Shaping an antibody against a DUF2917 domain-containing protein

The surface this antibody covers is built mostly from beta strands, with loops at its edges. It belongs to a DUF2917 domain-containing protein from Burkholderiales, and it mixes leucines and prolines with charged and polar side chains.

Target sequence: MPARRHQEHTMLIDVPRTRLLLQRGQISRLPEARATHLCSASGTLWITIDHDSRDIVLEPGQCFVVQTDEAVTVSALSGPAVLDLRPAAAGARQ

The starting antibody Fv: VH: QVQLVQSGAEVKKPGSSVKVSCKASGYTFTNYFSSWVRQAPGQGLEYLGIILPLFLLINYNEKFKGRVTITADKSTSTAYMELSSLRSEDTAVYYCARDNTGSYDDDEKDNVWGQGTMVTVSS VL: DVVMTQSPLSLPVTLGQPASISCRSSQSFDDEDAGRFFYWFQQRPGQSPRRLIYEASNLDSGVPDRFSGSGSGTDFTLKISRVEAEDVGVYYCMQFFNNQGTFGQGTKLEIK

Predicted complex (target, then binder):
Amino acid sequence: MPARRHQEHTMLIDVPRTRLLLQRGQISRLPEARATHLCSASGTLWITIDHDSRDIVLEPGQCFVVQTDEAVTVSALSGPAVLDLRPAAAGARQ
Amino acid sequence: QVQLVQSGAEVKKPGSSVKVSCKASGYTFTNYFSSWVRQAPGQGLEYLGIILPLFLLINYNEKFKGRVTITADKSTSTAYMELSSLRSEDTAVYYCARDNTGSYDDDEKDNVWGQGTMVTVSS
Amino acid sequence: DVVMTQSPLSLPVTLGQPASISCRSSQSFDDEDAGRFFYWFQQRPGQSPRRLIYEASNLDSGVPDRFSGSGSGTDFTLKISRVEAEDVGVYYCMQFFNNQGTFGQGTKLEIK
């Protein structure tokens, strides 16, 4: 099986990425995350959004783009996970 | 050029508070963690916490939870660290630093530290 | 609580000779993540610290290639292939764990 390629976003070549390590059961709350790309770099992430009934699960290489002004909560589901954050506002491609 | 300039030295009494500022220039302040680290005289480095202003993410060293408050002012590109209920063992140089751990493309950029702020706590 | 243990704590070295500093973490991430959040810092006398190595083995900009980092799991090593006078100072390992950094106690490098 070829090595799993994380979903590199070819549109965002110059945008800085922020990485957060979450231990199992640890929660990170993002009150101002609109347009942010949330990606699992490793481990399994669980994402919930205030006033939104969806439970969003990211396995390594999967991403979710926040489309609301509501606060987002990210947690590590079953063990340590690494969350990649990128703001979408960079306009990296013309 | 990337620069972090901290506020000046402080002499404080036990039980009071101190607030140290760290003004950033030469980069997009909101997109990077600002870390706070202290060093007591003749001792090693000790993390206090970090802030990522873009998402209002703040994490504290549990040792200081309840006494340390880290904030940022996006409009002035300035991070702040306030330590309350000061004790003599809080005497240290307090550093701010731009932390590049959150950026793939910026991992190759120079790590930047402020010049340090001496806080002396004495009776 | 994470404890980062450096060895040795004091390291006198003859100019031009190699130096090696060990750092052990009391806890580890999964193998893939072990080095992603591991760093080495240098503090020259009278100066602010500076980062030398990020992600266990990558040299920061402007750091001479006589420095190298390696390691995985709980055990990490900083090496200087040929020590120069400008290398005098204190070296710290650091790892992010539970969303905060934890420094080792430092290794003071001196020229004999």
């Amino acid at each position: 099986m070829p090595a799993r390629r994380h979903q590199e976003h070819t549109m965002l070549i110059d945008v800085p990425r922020t990485r957060l390590l979450l231990q199992r059961g640890q929660i990170s709350r993002l009150p101002e995350a609109r347009a942010t790309h949330l990606c699992s770099a490793s481990g399994t992430l669980w994402i919930t959004i205030d006033h939104d009934s969806r439970d969003i699960v990211l396995e390594p290489g999967q991403c979710f783009v926040v489309q609301t002004d509501e606060a987002v909560t990210v947690s590590a589901l079953s063990g340590p996970a690494v969350l990649d954050l990128r703001p979408a506002a960079a306009g990296a491609r013309q | 050029q990337v620069q972090l300039v901290q506020s000046g030295a402080e002499v404080k009494k036990p039980g009071s508070s101190v607030k140290v500022s760290c003004k950033a220039s030469g980069y997009t302040f909101t997109n990077y963690f600002s870390s706070w680290v202290r060093q007591a005289p003749g001792q090693g480095l000790e993390y206090l916490g970090i802030i990522l202003p873009l998402f209002l993410l703040i994490n504290y060293n549990e040792k200081f939870k309840g006494r340390v408050t880290i904030t940022a002012d996006k409009s002035t590109s300035t991070a702040y660290m306030e330590l309350s209920s000061l004790r003599s063992e809080d005497t240290a140089v307090y550093y701010c630093a731009r932390d590049n751990t959150g950026s793939y493309d910026d991992d190759e950029k120079d790590n930047v530290w402020g010049q340090g702020t001496m806080v002396t706590v004495s009776s | 609580d994470v404890v980062m243990t450096q060895s040795p704590l004091s390291l006198p070295v003859t100019l031009g000779q190699p130096a090696s500093i060990s750092c052990r973490s009391s806890q580890s991430f999964d193998d893939e993540d072990a080095g992603r959040f591991f760093y080495w810092f240098q503090q020259r006398p009278g100066q602010s610290p500076r980062r030398l190595i990020y992600e266990a083995s990558n040299l920061d900009s402007g750091v001479p290639d006589r420095f190298s980092g390696s390691g995985s799991g709980t055990d990490f090593t900083l090496k200087i292939s040929r020590v120069e006078a400008e290398d005098v100072g204190v070296y710290y390992c650091m790892q992010f764990f539970n969303n905060q950094g934890t420094f080792g106690q430092g290794t003071k490098l001196e020229i004999k």

All structures and binding effects here are computed with a model rather than measured. Numbering is sequential along each chain. Antibody residues carry the label VH or VL, and unlabelled residues belong to the target.

At the start, VH Phe33, VH Leu52 and VH Leu57 together cover Thr18, Leu20 and Leu30, while VH Lys74 forms a salt bridge with Glu32. VL Phe29 and VL Phe37 meet Leu21. This antibody is the initial running best, and each design is made from the running best of the moment.

With VH F33V and VH L57V, predicted binding weakens. VH Phe33 in CDR-H1 lies against Thr18 and Leu20, and VH Leu57 in CDR-H2 against Leu20 and Leu30. The edited antibody cannot be placed reliably, so its contacts are unknown. Valines may be too short to cover this patch, though the two effects cannot be separated. Neither edit is kept.

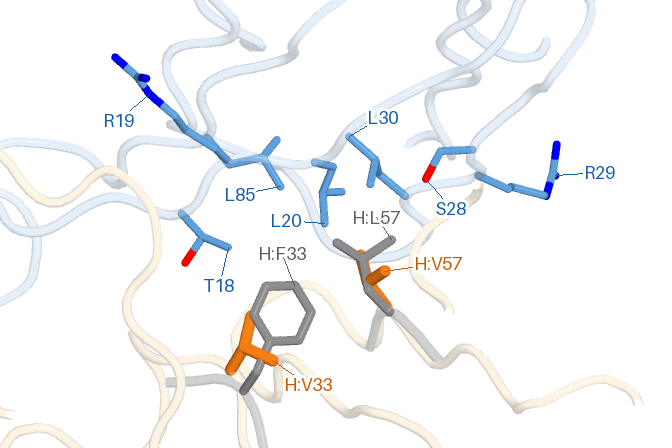
VH F33V and VH L57V near Thr18, Leu20 and Leu30, with old side chains gray, new ones orange and target residues blue. In every panel, a dashed line is a polar contact in that particular model; some don't hold up in repeat predictions, and the text doesn't count them.

For VH L57S with VH Y104N, predicted affinity is diminished versus the running best. The pair removes the leucine beside Leu20 and Leu30 and a CDR-H3 ring resting on Arg17 and Arg19. Again no dependable structure emerges. Serine plausibly suits the leucine patch poorly, but either edit could be responsible, and both are dropped.

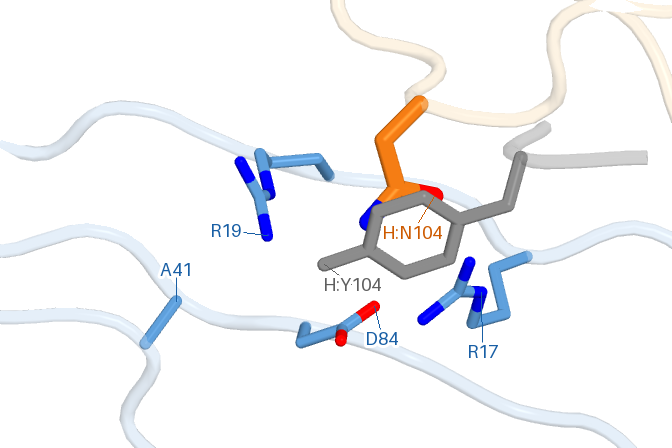
VH Y104N near the target's Arg17 and Arg19.

Carrying VL F97V, the binder is predicted to interact with the target far more strongly than the running best does. The old phenylalanine in CDR-L3 touches Gln23, whereas the valine reaches both Leu21 and Gln23. VL Gln27 also gains packing and a hydrogen bond with Gln23, and VL Phe29 meets Pro80. The smaller hydrophobic group seems to let the neighbouring loop settle closer. The edit is carried forward.

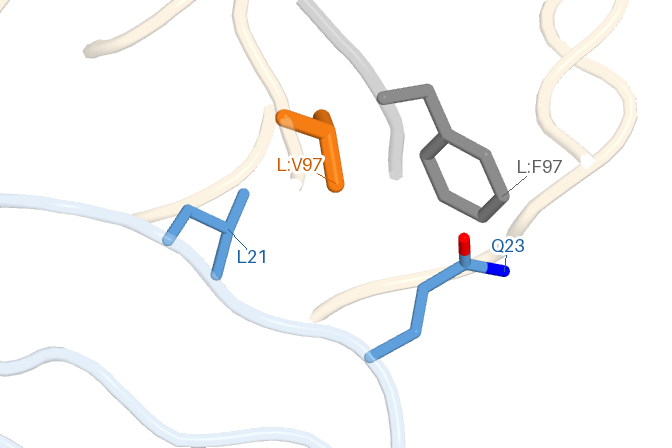
VL F97V beside the target's Leu21 and Gln23.

With VH G102Y applied, binding is expected to be reduced. Both glycine and tyrosine make a backbone hydrogen bond to the Arg19 backbone, and VH Ser103 gains one to the Arg17 backbone, so the contacts do not explain the loss. Perhaps CDR-H3 benefits from glycine's flexibility. The glycine stays.

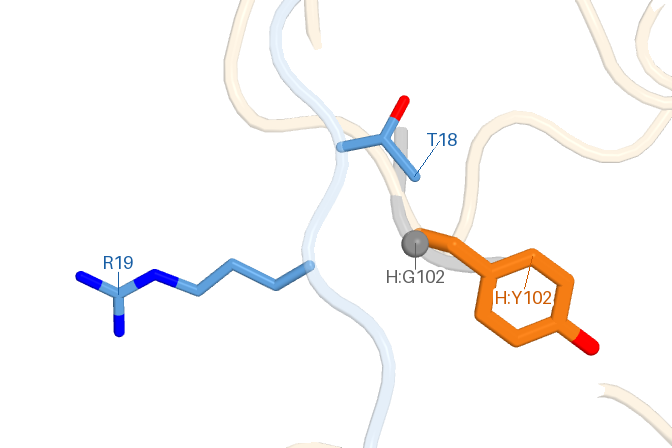
VH G102Y beside the target's Thr18 and Arg19.

Against the target, the VH K109Y form is predicted to perform on a par with the running best. Neither side chain at this CDR-H3 position makes a lasting contact with the target. VL Asp33 picks up a contact with Leu21, without evident benefit, and the edit is set aside.

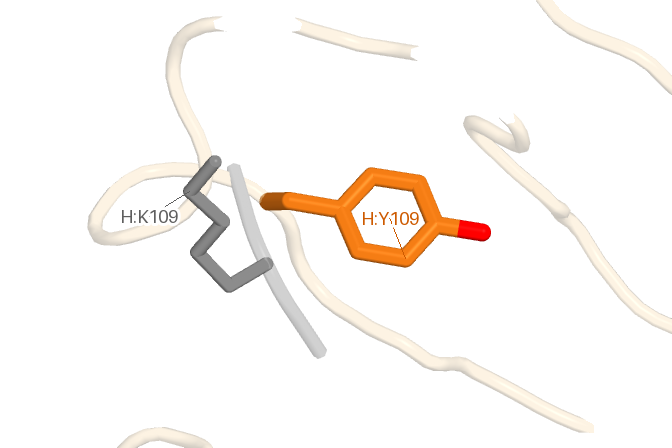
VH K109Y, with no target residue close enough to be drawn.

With VL F96V, modelled binding weakens. The phenylalanine only grazes Leu20 and Leu21, and the valine only Leu21. Elsewhere, VH Phe33 loses Leu20, VL Asn98 stops packing against Gln23, and VL Asn99 loses its hydrogen bond to the Ile27 backbone. New contacts from VH Leu57 to Leu20 and VL Arg36 to Arg19 apparently do not compensate. The ring, which may brace its neighbours, is retained.

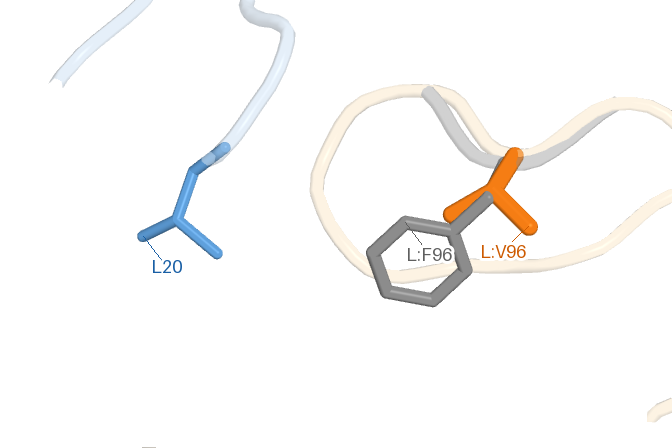
VL F96V near the target's Leu20.

For VH Y104R, predicted affinity stays about that of the running best. The tyrosine lies along Arg17 and Arg19 and hydrogen-bonds to the latter. Arginine still touches Arg19 but brings positive charge close to both. Such tolerance suggests that the ring is not essential. The edit is not adopted.

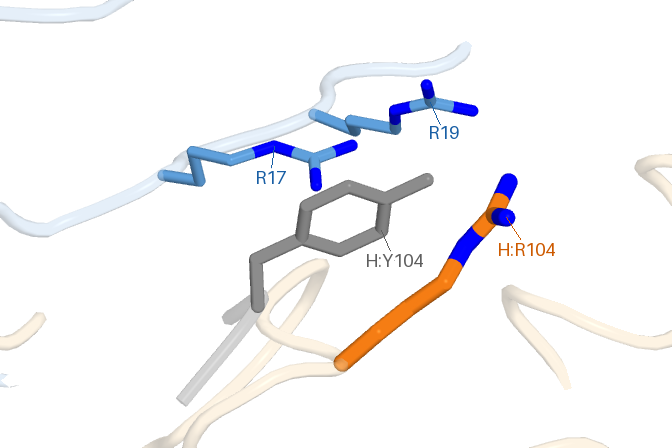
VH Y104R beside the target's Arg17 and Arg19.

Carrying VH L57F and VH D107N, the binder forms a weaker predicted interaction than the running best. VH Leu57 at this stage touches only Leu30. Phenylalanine adds Leu20, as does VL Phe96, but VH Phe33 loses Leu20 and VL Phe29 loses Pro80. VH position 107 has no stable contact either way. The larger ring may compete with its neighbours for room, although its effect is not isolated. Both edits are discarded.

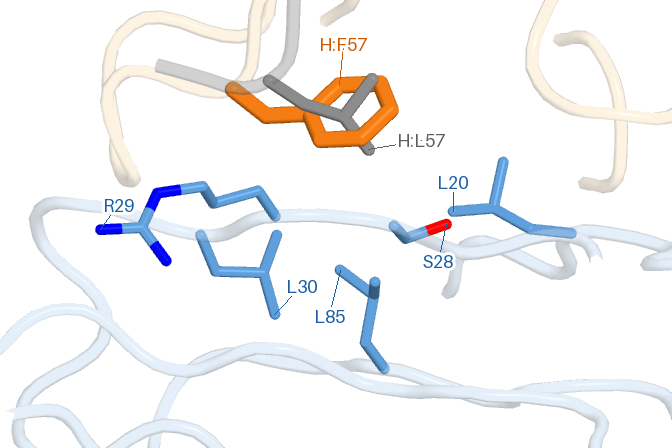
VH L57F near the target's Leu20 and Leu30.

With VL F37V applied, binding is expected to be greatly reduced. This CDR-L1 phenylalanine spans Arg19, Leu20, Leu21 and Val82, and without it the complex cannot be modelled with confidence. Valine is also hydrophobic, so the ring's size and shape probably make it an anchor. The phenylalanine stays.

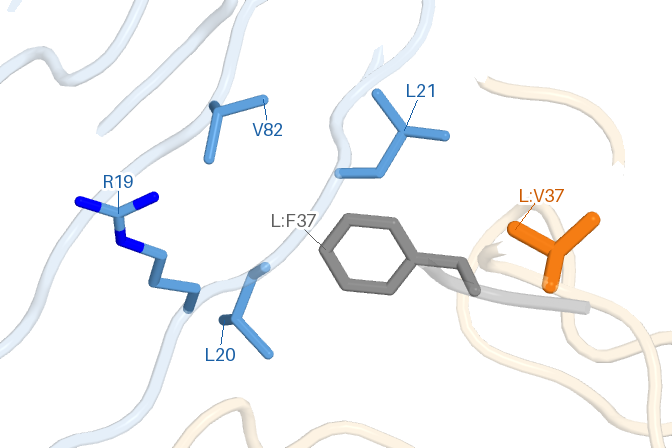
VL F37V with the target's Arg19, Leu20, Leu21 and Val82.

The form with VH S103N and VH D107E is predicted to perform about as well as the running best. VH Ser103 brushes Arg17, and asparagine brushes the stretch from Pro16 to Arg19 just as lightly. VH position 107 still makes no steady contact, while VH Tyr104 loses Arg17. These look like peripheral changes, and neither is kept.

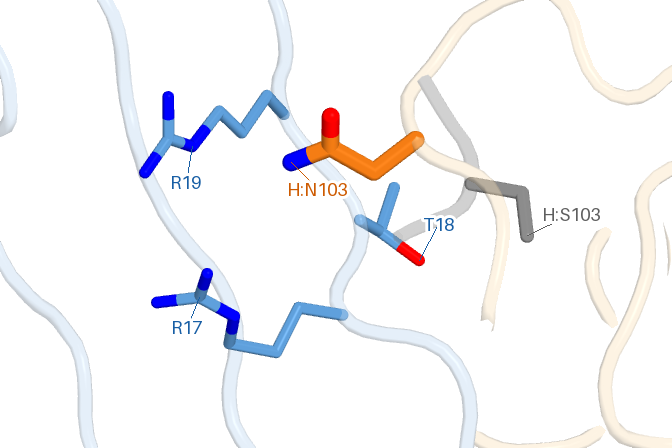
VH S103N near the target's Arg17, Thr18 and Arg19.

With VH N31F, predicted binding improves. The CDR-H1 asparagine touches only Pro16, while phenylalanine covers Val15 and Pro16, and VH Tyr32 joins it on Pro16. A ring suits these nonpolar loop residues, which apparently outweighs the loss of the bond between VL Asn99 and the Ile27 backbone. This design becomes the running best.

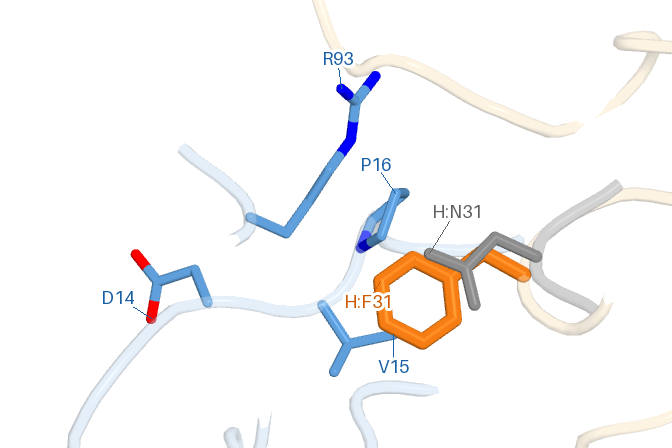
VH N31F beside the target's Asp14, Val15 and Pro16.

For VH E108R with VL V97T, predicted affinity is sharply diminished. VH position 108 has no steady contact with either charge. At VL position 97, threonine keeps Leu21 but loses Gln23. Hydrogen bonds from VL Asn98 to Gln23 and from the VH Phe55 backbone to Glu32 also disappear. A hydroxyl beside Leu21 could be costly, as could reversing a charge in CDR-H3, and this pair cannot tell them apart. Both are dropped.

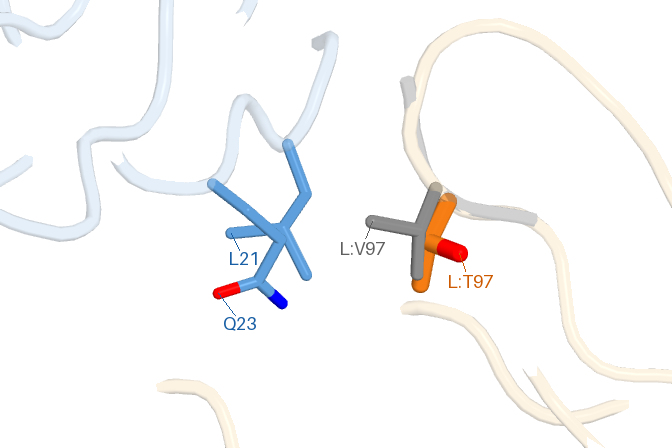
VL V97T beside the target's Leu21 and Gln23.

Carrying VL N99L, the binder is predicted to hold the target far more weakly than the running best does. The CDR-L3 asparagine hydrogen-bonds to Ser28, and leucine trades that bond for contact with Leu20. Added hydrophobic contact seems a poor substitute for a well-placed polar partner. The asparagine stays.

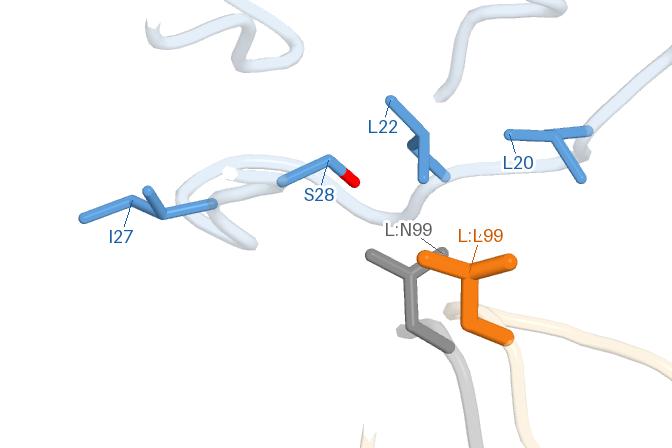
VL N99L near the target's Leu20, Ile27 and Ser28.

With VH F55Y and VH Y104S applied, binding is expected to be enhanced. In CDR-H2, VH Tyr55 keeps the backbone bond to Glu32 and the contacts with Thr36 and Leu85, though both it and VH Leu54 lose Pro87. VH Ser104 replaces packing against Arg19 with a hydrogen bond, and VL Asn99 regains the Ile27 backbone. These polar contacts may explain the gain, but neither edit can be credited alone. Both are carried forward.

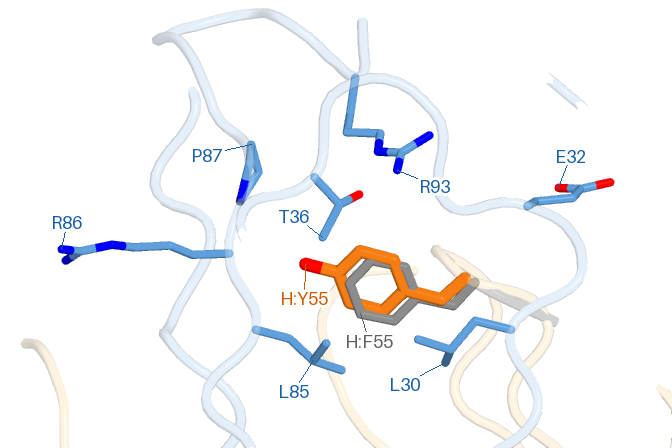
VH F55Y among the target's Glu32, Thr36, Leu85 and Pro87.

The form with VH F31Y and VL N99W is predicted to perform far worse than the running best. VH Phe31 by now covers Ile13 through Pro16, whereas tyrosine holds only Val15 and Pro16. The tryptophan presses against Leu20 and Ser28 and still hydrogen-bonds to Ser28, but loses the Ile27 backbone. VH Tyr55 also loses its bond to Glu32. Extra bulk at either site may disturb the fit, and neither edit is kept.

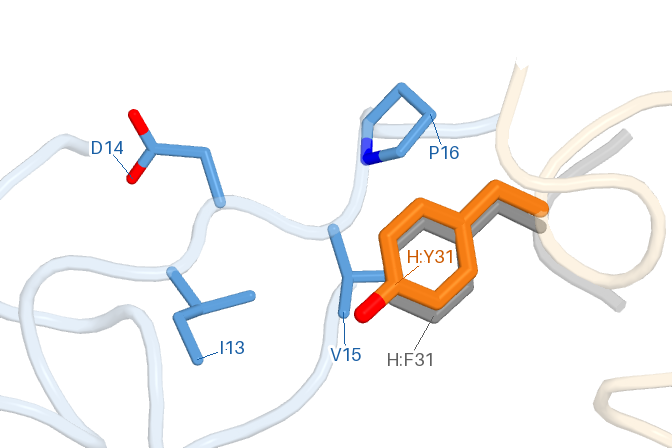
VH F31Y beside the target's Ile13, Asp14, Val15 and Pro16.

With VH L57D, predicted binding weakens greatly. Aspartate sits against Leu30 as leucine does, but a carboxylate there probably gives up water without finding a polar partner. VL Asn99 loses its Ile27 bond and gains contact with Leu20, while VL Val97 gains Gln23. The leucine is retained.

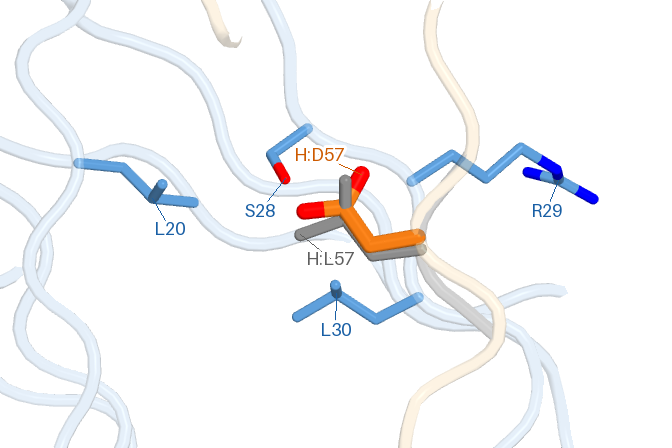
VH L57D near the target's Leu20 and Leu30.

For VH F33Y, predicted affinity is diminished versus the running best. Both rings rest on Thr18 and Leu20, so the direct contacts do not explain the drop. VL Val97 gains Gln23 and VL Asn99 loses its Ile27 bond, suggesting that accommodating the hydroxyl shifts the interface. The edit is dropped.

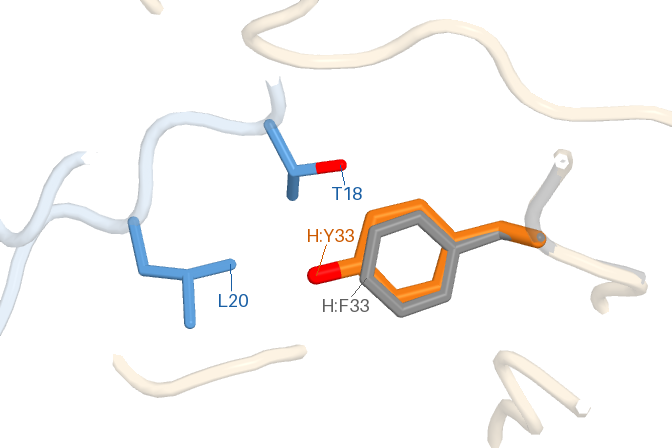
VH F33Y beside the target's Thr18 and Leu20.

The best design overall combines VL F97V with VH N31F, VH F55Y and VH Y104S. It is predicted to bind far better than the start, and its interface is modelled with confidence.

Final sequence: VH: QVQLVQSGAEVKKPGSSVKVSCKASGYTFTFYFSSWVRQAPGQGLEYLGIILPLYLLINYNEKFKGRVTITADKSTSTAYMELSSLRSEDTAVYYCARDNTGSSDDDEKDNVWGQGTMVTVSS VL: DVVMTQSPLSLPVTLGQPASISCRSSQSFDDEDAGRFFYWFQQRPGQSPRRLIYEASNLDSGVPDRFSGSGSGTDFTLKISRVEAEDVGVYYCMQFVNNQGTFGQGTKLEIK

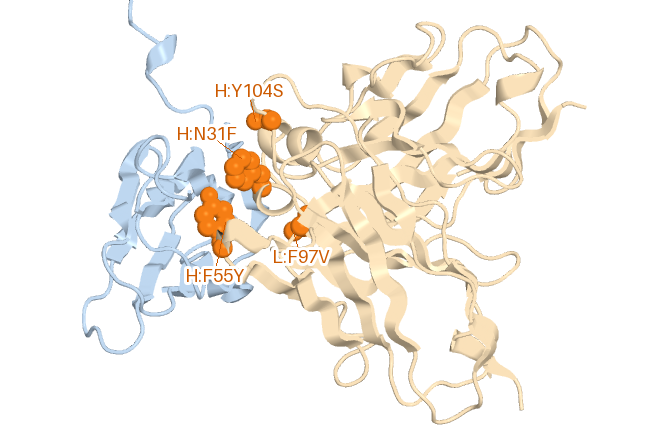
The whole final complex, with the target pale blue, the binder pale orange and side chains that differ from the start as orange spheres.

The predictions favor hydrophobic cover for the strand from Thr18 to Leu21, with phenylalanines at VH 33 and VL 37 and a compact valine at VL 97. They also favor leucine at VH 57 against Leu30, phenylalanine at VH 31 over the loop from Ile13 to Pro16, and a supporting ring at VL 96. Among polar contacts, they favor VL Asn99 facing Ile27 and Ser28, and VH Gly102 along the Arg19 backbone. VH Tyr55 and VH Ser104 are favored as a pair, although VH 104 also tolerates arginine. They argue against shrinking the ring at VL 37 or VL 96, adding a hydroxyl at VH 33, placing a negative charge against Leu30, or exchanging the amide at VL 99 for a hydrophobic side chain.